# Designing a minibinder for a NifU domain-containing protein

The target is the NIF system FeS cluster assembly NifU C-terminal domain-containing protein from unclassified Elusimicrobiota.

Target sequence: MPGFYRKKRRKVGPSKNEEKVRRGMAADQQANTAGSLSSRFPSVRGVRVRIAINSLQGVTLDETETVLGPNDAFIIEADCPGRCGSGSFDFAEQVSEALSRLEEEGTAEATCLEPHYGGGSDACGCVARCAFAAEIAPS

Starting binder sequence: NAKQIKSTIKNLIFVTEYLRKKKKKEGSMSKKKRKELKKSMRQLMDAYKNIRKESLDYLKKSKNKKDKKEIKDLLNELEDLLNILFQ

The two are predicted to dock like this:
């Protein structure tokens, strides 16, 4: 499921429709680059992905669950909800490696290294934990 | 150190405001989402208790008047926001 964008600083001139079109184009570009689940892993029928994001202090900020079917873009990412304002997490490589080995489940973890929004000296420190479960066709 | 304590309190202020915004929408949440919100609020209270203890220890030992004032002010702000969130 593609689909969200960073908004630039205010511009005189661009309409709300133009900004919406720009967001849609970026999402389509990401989806085309990623390829579909079935095109990348022919034996994989679906993947359930859960991403939980905790603040540096251990408070759970977001939990999401996504199900990728065969025709869905192979995109496994989340925006960081922390004070960084701009951080993101991408688990596609880690899950891709596991699926290439035909692993039916696995986990991955990443930490947001972006600075705090508004310039602070400390890193954001949010931690995303990804867990996936895959349906793999019998050989 | 004082920098880490201040940073932690500022982060918890942000988290408290974040959860307060979510709680305002509690009525439109699914049962699962409300349960997750309650879990997050409990985790926040635990994190607050930890930093409160560390802050009070720093306030007893430190001679740095500027840092002590800043930590007191931040902790008071956090506590005010927590009172609103947990009403």
């Amino acid at each position: 499921m593609p689909g969200f964008y960073r908004k630039k600083r205010r511009k005189v001139g661009p309409s709300k429709n133009e900004e919406k079109v720009r967001r849609g184009m970026a999402a389509d570009q990401q989806a085309n680059t990623a390829g579909s689940l079935s095109s990348r892993f022919p034996s994989v029928r679906g993947v359930r992905v859960r991403i939980a994001i905790n603040s540096l202090q251990g408070v759970t900020l977001d939990e999401t669950e996504t199900v990728l079917g065969p025709n869905d873009a192979f995109i496994i990412e989340a925006d960081c909800p922390g004070r960084c304002g701009s951080g993101s997490f991408d688990f596609a490589e880690q899950v891709s490696e596991a699926l290439s080995r035909l692993e039916e489940e696995g986990t991955a973890e990443a930490t947001c290294l972006e600075p705090h929004y508004g310039g602070g000296s400390d890193a954001c420190g949010c931690v995303a934990r990804c867990a996936f479960a895959a349906e793999i066709a019998p050989s | 150190n004082a920098k880490q304590i201040k940073s932690t309190i500022k982060n918890l202020i942000f988290v408290t405001e974040y959860l307060r915004k979510k709680k305002k929408k509690e009525g439109s949440m699914s049962k699962k989402k409300r349960k997750e919100l309650k879990k997050s609020m409990r985790q926040l209270m635990d994190a607050y208790k930890n930093i409160r203890k560390e802050s009070l220890d720093y306030l007893k030992k430190s001679k740095n008047k500027k840092d002590k004032k800043e930590i007191k002010d931040l902790l008071n702000e956090l506590e005010d926001l927590l009172n609103i969130l947990f009403q």

Every structure and effect described here comes from computational prediction rather than measurement.

## Round 1

Q: True or false: relative to the starting binder, the replacements E36->D and S40->Y are predicted to favor binding.

A: False; they are predicted to disfavor it strongly. On the binder's second helix, E36 sits near the like-charged target E63, and S40 hydrogen-bonds to the backbone of target T60. The variant has no reliable pose. Aspartate keeps the negative charge, and tyrosine may be too large for the serine's place, but their effects cannot be separated. The starting design remains the current lead.

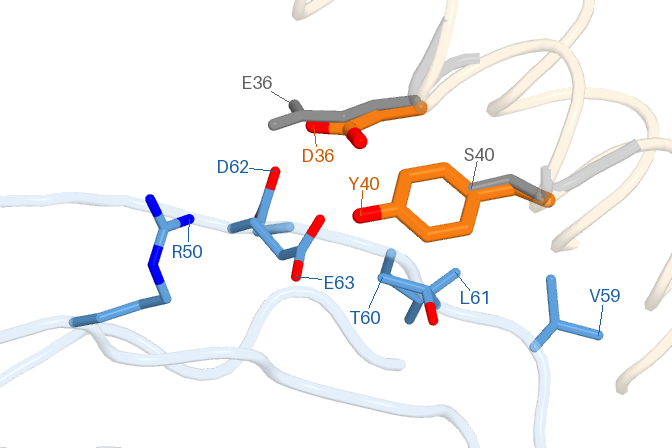
S40->Y and E36->D are overlaid on the earlier pose near target T60 and E63, with old side chains gray, new ones orange and target residues blue. Only one of the repeated predictions is pictured each time, with dashes for its possible hydrogen bonds; the text counts only contacts that most of the models share.

## Round 2

Q: What are V15->W and A47->S likely to do to binding?

A: Likely diminish it greatly, by the prediction, so neither is kept. V15, on the binder's first helix, rests against target V59 and L61, while binder A47, on the second, grazes target Q57 and V59. The variant cannot be placed with confidence. Tryptophan may overfill a hydrophobic patch suited to valine, though serine could contribute.

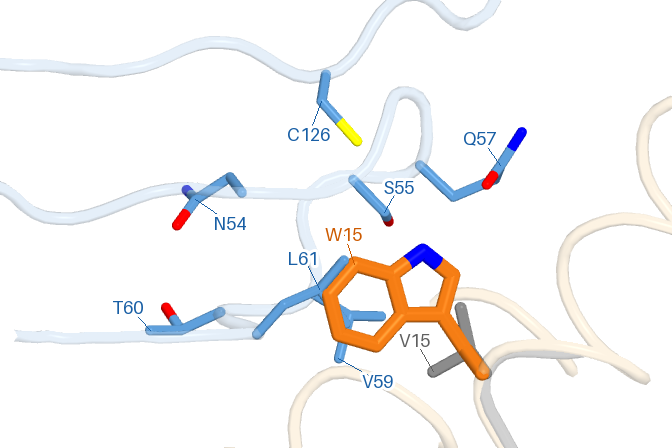
V15->W is overlaid on the earlier pose near target V59 and L61.

## Round 3

Q: Do L12->T and Q43->L reduce the binder's predicted affinity for the target?

A: Yes, predicted affinity falls sharply, and the current lead stands. Binder L12 lies against target Q57. Binder Q43 touches target V59 and hydrogen-bonds with target T60, including its backbone. No dependable pose emerges for the variant. Threonine offers less nonpolar surface and leucine's side chain cannot hydrogen-bond, so either could be responsible.

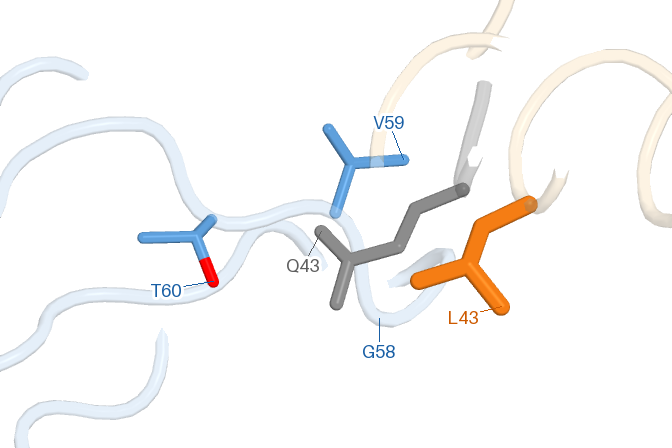
Q43->L is shown beside target G58, V59 and T60.

## Round 4

Q: True or false: relative to the current lead, A47->N is expected to favor binding.

A: False; it is expected to disfavor binding heavily, and it is dropped. Binder A47 only brushes target Q57 and V59, yet replacing it leaves the binder's placement uncertain. Such light contact does not explain the loss. Perhaps a larger, polar side chain fits poorly beside this target loop.

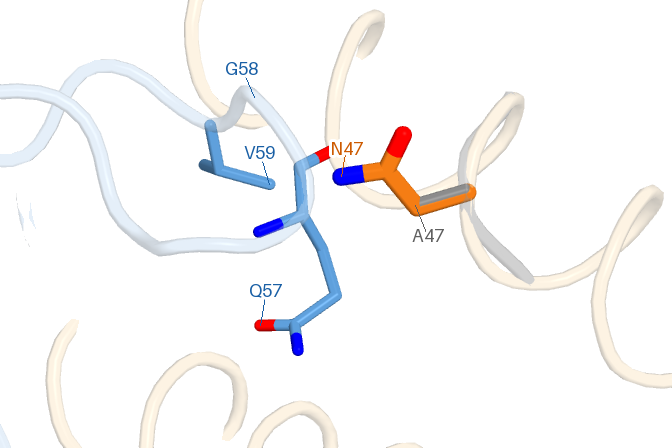
A47->N is overlaid on the earlier pose beside target Q57, G58 and V59.

## Round 5

Q: What are F14->H and L19->I likely to do to binding?

A: Likely enhance it greatly, according to the prediction. Binder F14 lies against target G82 and R83. Histidine preserves that packing and adds hydrogen bonds to the backbone of target P81 and G82. Binder position 19 skims target V59 with either side chain. Meanwhile, binder Y18 gains packing against target D62 and loses its hydrogen bond to the backbone of target L61.

A ring that can also bond to the loop's backbone is a plausible source of the gain, although histidine is not tested alone. Both replacements enter the current lead.

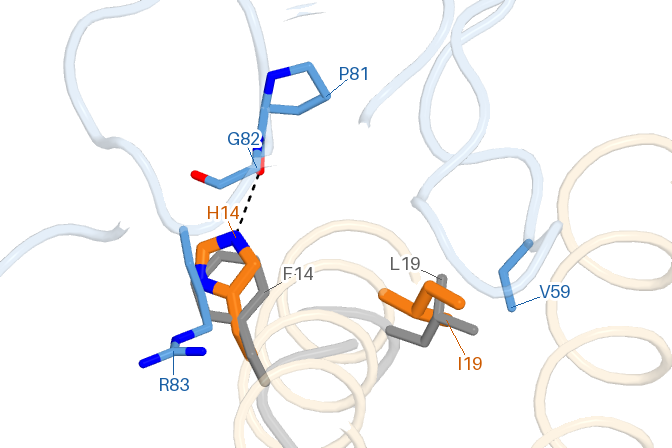
F14->H and L19->I are shown with target V59, P81, G82 and R83.

## Round 6

Q: Do N11->E and Y18->H reduce predicted affinity?

A: Yes, computed affinity drops steeply, so both are discarded. Binder N11 touches and hydrogen-bonds to target R83. Glutamate still touches R83 and also meets target Q57, but its hydrogen bonds go to target Q57 and H116. At binder position 18, histidine keeps the hydrogen bond to target D62 and adds bonding to the backbone of target L61, but loses packing against target D62 and P81. The smaller ring may cover too little surface, though glutamate could share the blame.

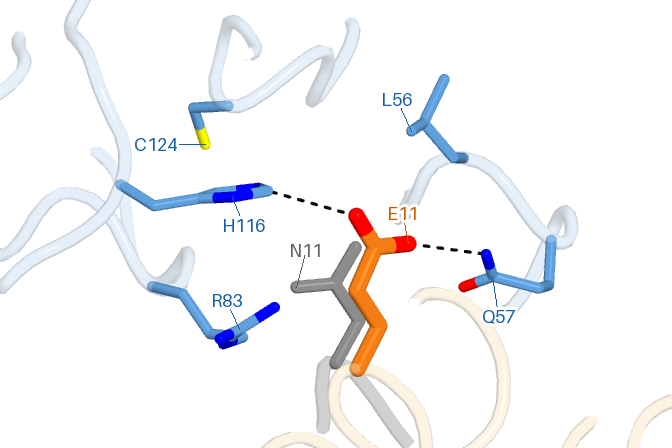
N11->E is shown among target Q57, R83 and H116.

## Round 7

Q: True or false: relative to the current lead, I19->L and E36->R are predicted to favor binding.

A: True; predicted binding improves, and both are carried forward. Binder position 19 returns to leucine, in faint contact with target V59 and T60. At binder position 36, arginine turns a like-charge encounter with target E63 into a salt bridge. This probably drives the gain, although it is not isolated. There are possible costs: the arginine sits near the positive target R50, and binder K33 loses its hydrogen bond to the backbone of target E63.

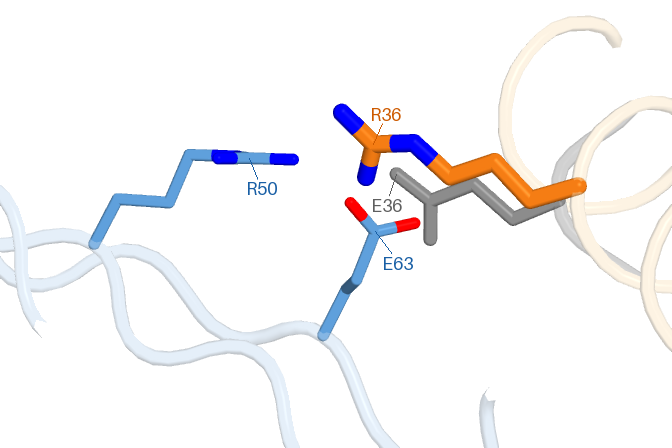
E36->R is shown with target R50 and E63.

## Round 8

Q: What are H14->F and Q43->E likely to do to binding?

A: They are predicted to diminish it, so the current lead holds. Phenylalanine lies against target P81, G82 and R83 but cannot make histidine's hydrogen bonds to their backbone. Glutamate retains glutamine's contacts with target V59 and T60 while adding a charge. Packing also disappears between binder K10 and target R83, and between binder Y18 and target D62. The result fits a preference for histidine without proving it.

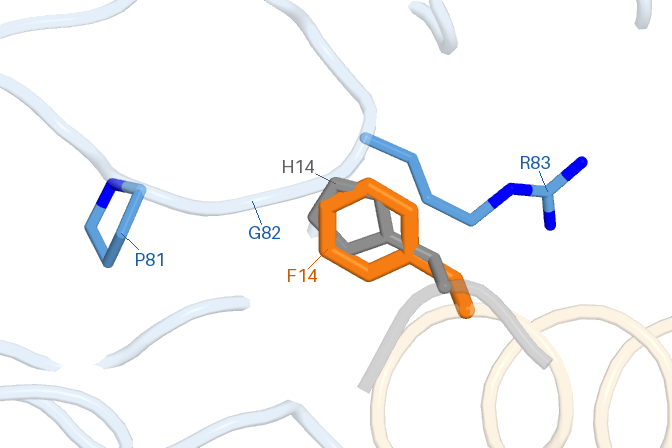
H14->F is shown against target P81, G82 and R83.

## Round 9

Q: Does K10->E reduce the binder's predicted affinity?

A: No, modelled affinity seems about steady, and the current lead keeps K10. The binder's lysine rests against target R83, whereas glutamate forms a salt bridge with it. The contacts do not explain why this brings no benefit; the cost of shedding water from the charges may offset their attraction.

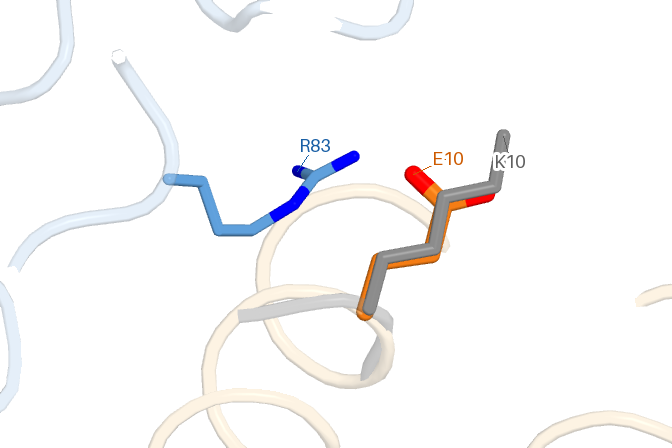
K10->E is shown next to target R83.

## Round 10

Q: True or false: relative to the current lead, Y18->F is expected to favor binding.

A: False; it is expected to disfavor binding, so tyrosine stays. Phenylalanine still sits against target L61 and P81 but loses both the hydrogen bond and the packing with target D62. Because only a hydroxyl is removed, this round suggests that the tyrosine's polar tip is useful in its own right.

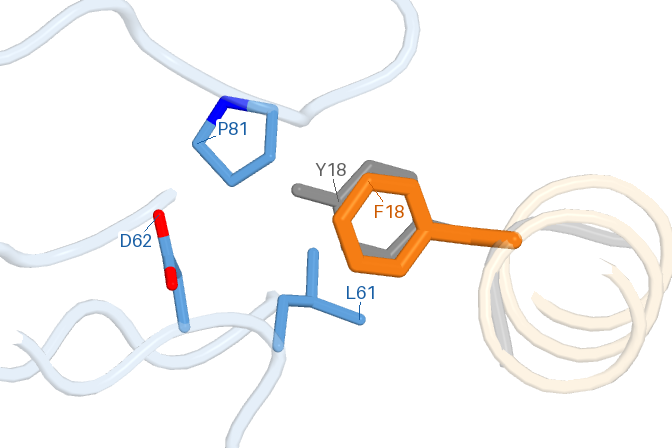
Y18->F is shown with target L61, D62 and P81.

## Round 11

Q: What are L19->A and A47->K likely to do to binding?

A: Likely diminish it severely, as modelled, and neither is adopted. Binder L19 has only glancing contact with target V59 and T60, as does binder A47 with target Q57. The variant finds no convincing pose. Lysine may crowd the loop, as proposed for asparagine in round 4, while shortening the leucine could loosen the binder's own packing.

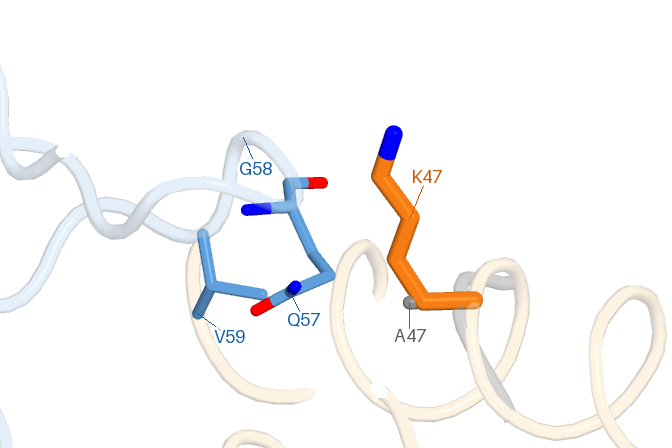
A47->K is overlaid on the earlier pose near target Q57, G58 and V59.

## Round 12

Q: Do T8->Y and R36->H reduce predicted affinity?

A: Yes, computed affinity decreases, leaving the current lead unchanged. Binder position 8 contacts target Q57 as either threonine or tyrosine. At binder position 36, histidine still touches target E63 and avoids the like-charge approach to target R50, but the salt bridge is gone. Losing that bridge to a shorter, mostly neutral side chain is a reasonable explanation, though the tyrosine may also matter.

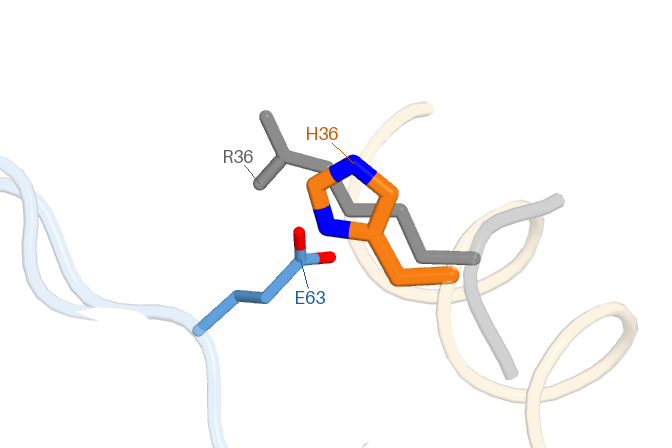
R36->H is shown beside target E63.

## Round 13

Q: True or false: relative to the current lead, Y18->H and A47->L are predicted to favor binding.

A: False; predicted binding is much weaker, and both are set aside. As in round 6, histidine hydrogen-bonds to target D62 and the L61 backbone but gives up packing against target D62 and P81. Leucine presses against target Q57, while binder T8 loses contact with that residue and binder Q43 loses its hydrogen bonds to target T60. The leucine may displace its neighbors, but its share of the loss is unknown.

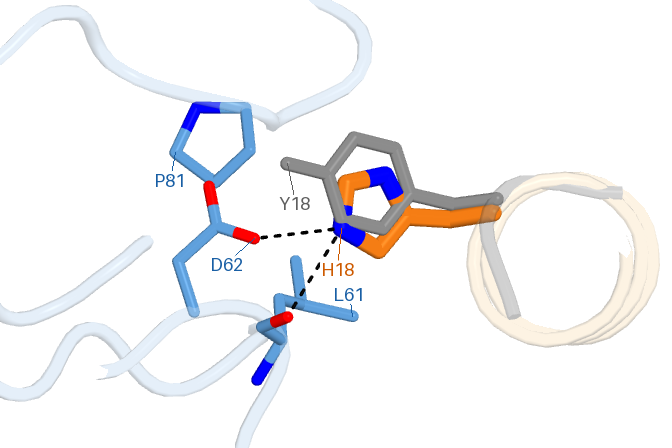
Y18->H is shown with target L61, D62 and P81.

## Round 14

Q: What's N11->D likely to do to binding?

A: Likely enhance it, by the prediction, and it joins the current lead. Binder N11 hydrogen-bonds to target R83. Aspartate instead forms a salt bridge with R83, hydrogen-bonds to target Q57 and H116, and nestles against Q57. A negative charge added with almost no change in size appears to suit this polar site. The longer glutamate makes no such bridge in round 6, although Y18->H complicates that comparison.

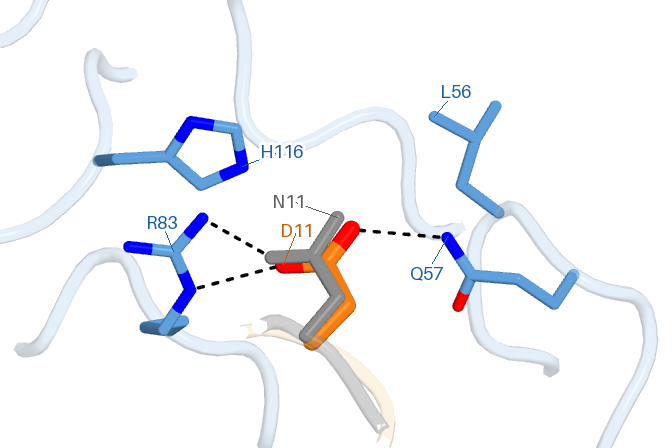
N11->D is shown among target L56, Q57, R83 and H116.

## Round 15

Q: Does V15->F reduce the binder's predicted affinity?

A: Yes, predicted affinity falls a long way, so valine stays. Binder V15 fits against target V59 and L61, whereas phenylalanine yields no trustworthy pose. Both side chains are hydrophobic, so size or shape is the likely problem. That reading also fits the tryptophan variant in round 2.

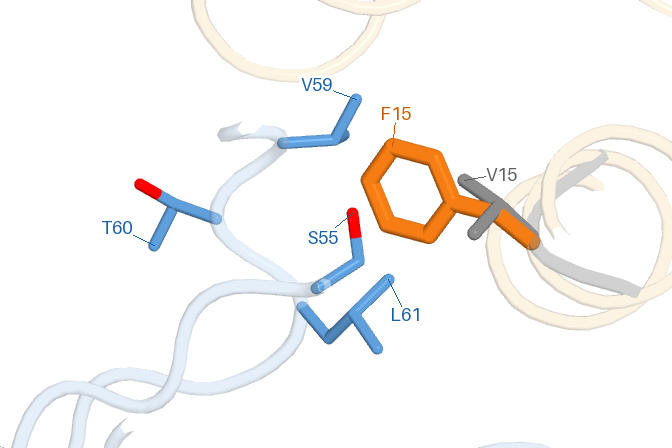
V15->F is overlaid on the earlier pose near target V59, T60 and L61.

## Round 16

Q: True or false: relative to the current lead, K3->M and S40->E are expected to favor binding.

A: False; they are expected to disfavor it strongly, and neither is retained. Binder K3 forms a salt bridge with target D122, and binder S40 hydrogen-bonds to the backbone of target T60. The variant's placement is unreliable. Methionine cannot make the bridge, and glutamate may be too large, like tyrosine in round 1, or be repelled by nearby target D62. Either replacement could account for the loss.

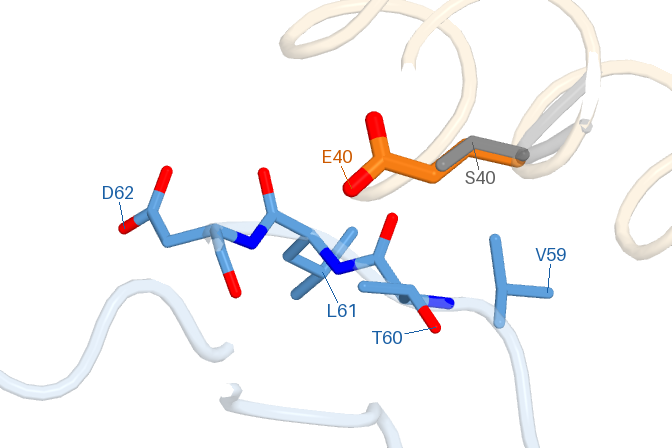
S40->E is overlaid on the earlier pose near target T60 and D62.

## Round 17

Q: What are D11->L and Y18->R likely to do to binding?

A: They are predicted to diminish it greatly, so the current lead stands. Binder D11 engages target Q57, R83 and H116, while binder Y18 covers target L61, D62 and P81. The variant gives no clear bound arrangement. Leucine cannot reproduce aspartate's polar contacts, and flexible arginine may substitute poorly for an aromatic ring, but their separate costs are unknown.

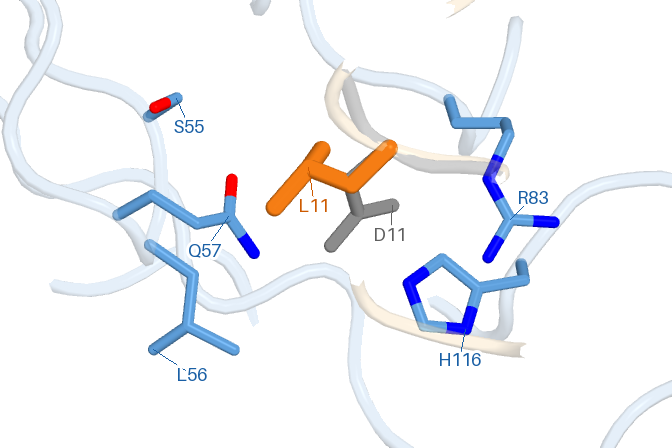
D11->L is overlaid on the earlier pose near target Q57, R83 and H116.

## The final design

The best design overall comes from round 14, and its predicted binding is far better than that of the starting binder. It carries N11->D, F14->H and E36->R, and its interface is modelled with confidence.

Final binder sequence: NAKQIKSTIKDLIHVTEYLRKKKKKEGSMSKKKRKRLKKSMRQLMDAYKNIRKESLDYLKKSKNKKDKKEIKDLLNELEDLLNILFQ

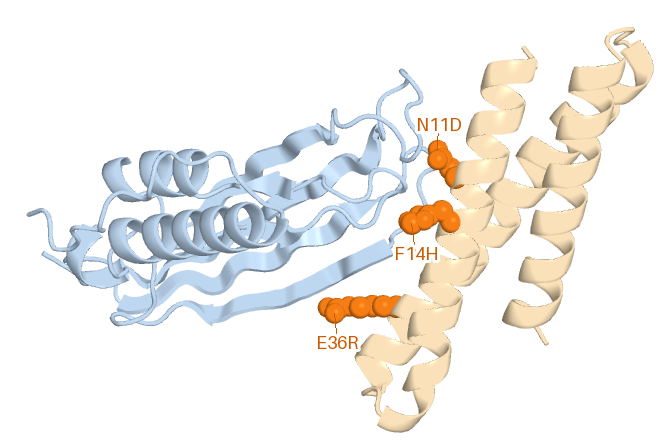
The final complex is shown with the target pale blue, the binder pale orange and the side chains from N11->D, F14->H and E36->R as orange spheres.

## What this target wants from a binder

On the binder's first helix, the predictions favor a short acidic side chain at position 11, facing target Q57, R83 and H116. They favor compact, hydrophobic valine at 15, against target V59 and L61, and tyrosine at 18, whose ring covers target L61 and P81 while its hydroxyl reaches target D62. Histidine at 14 appears to suit the backbone of target P81 and G82, though that evidence comes from paired replacements.

On the second helix, the predictions favor small alanine at 47. Paired replacements also point to a long, positive side chain at 36 for target E63, and to keeping small, polar S40 and hydrogen-bonding Q43 beside target T60.

The predictions argue against aromatic bulk at binder position 15, enlarging 47 or removing the hydroxyl at 18, and more tentatively against large residues at 40. Overall, they favor adding well-matched polar contacts while keeping side chains compact where the binder lies close to target Q57 through L61.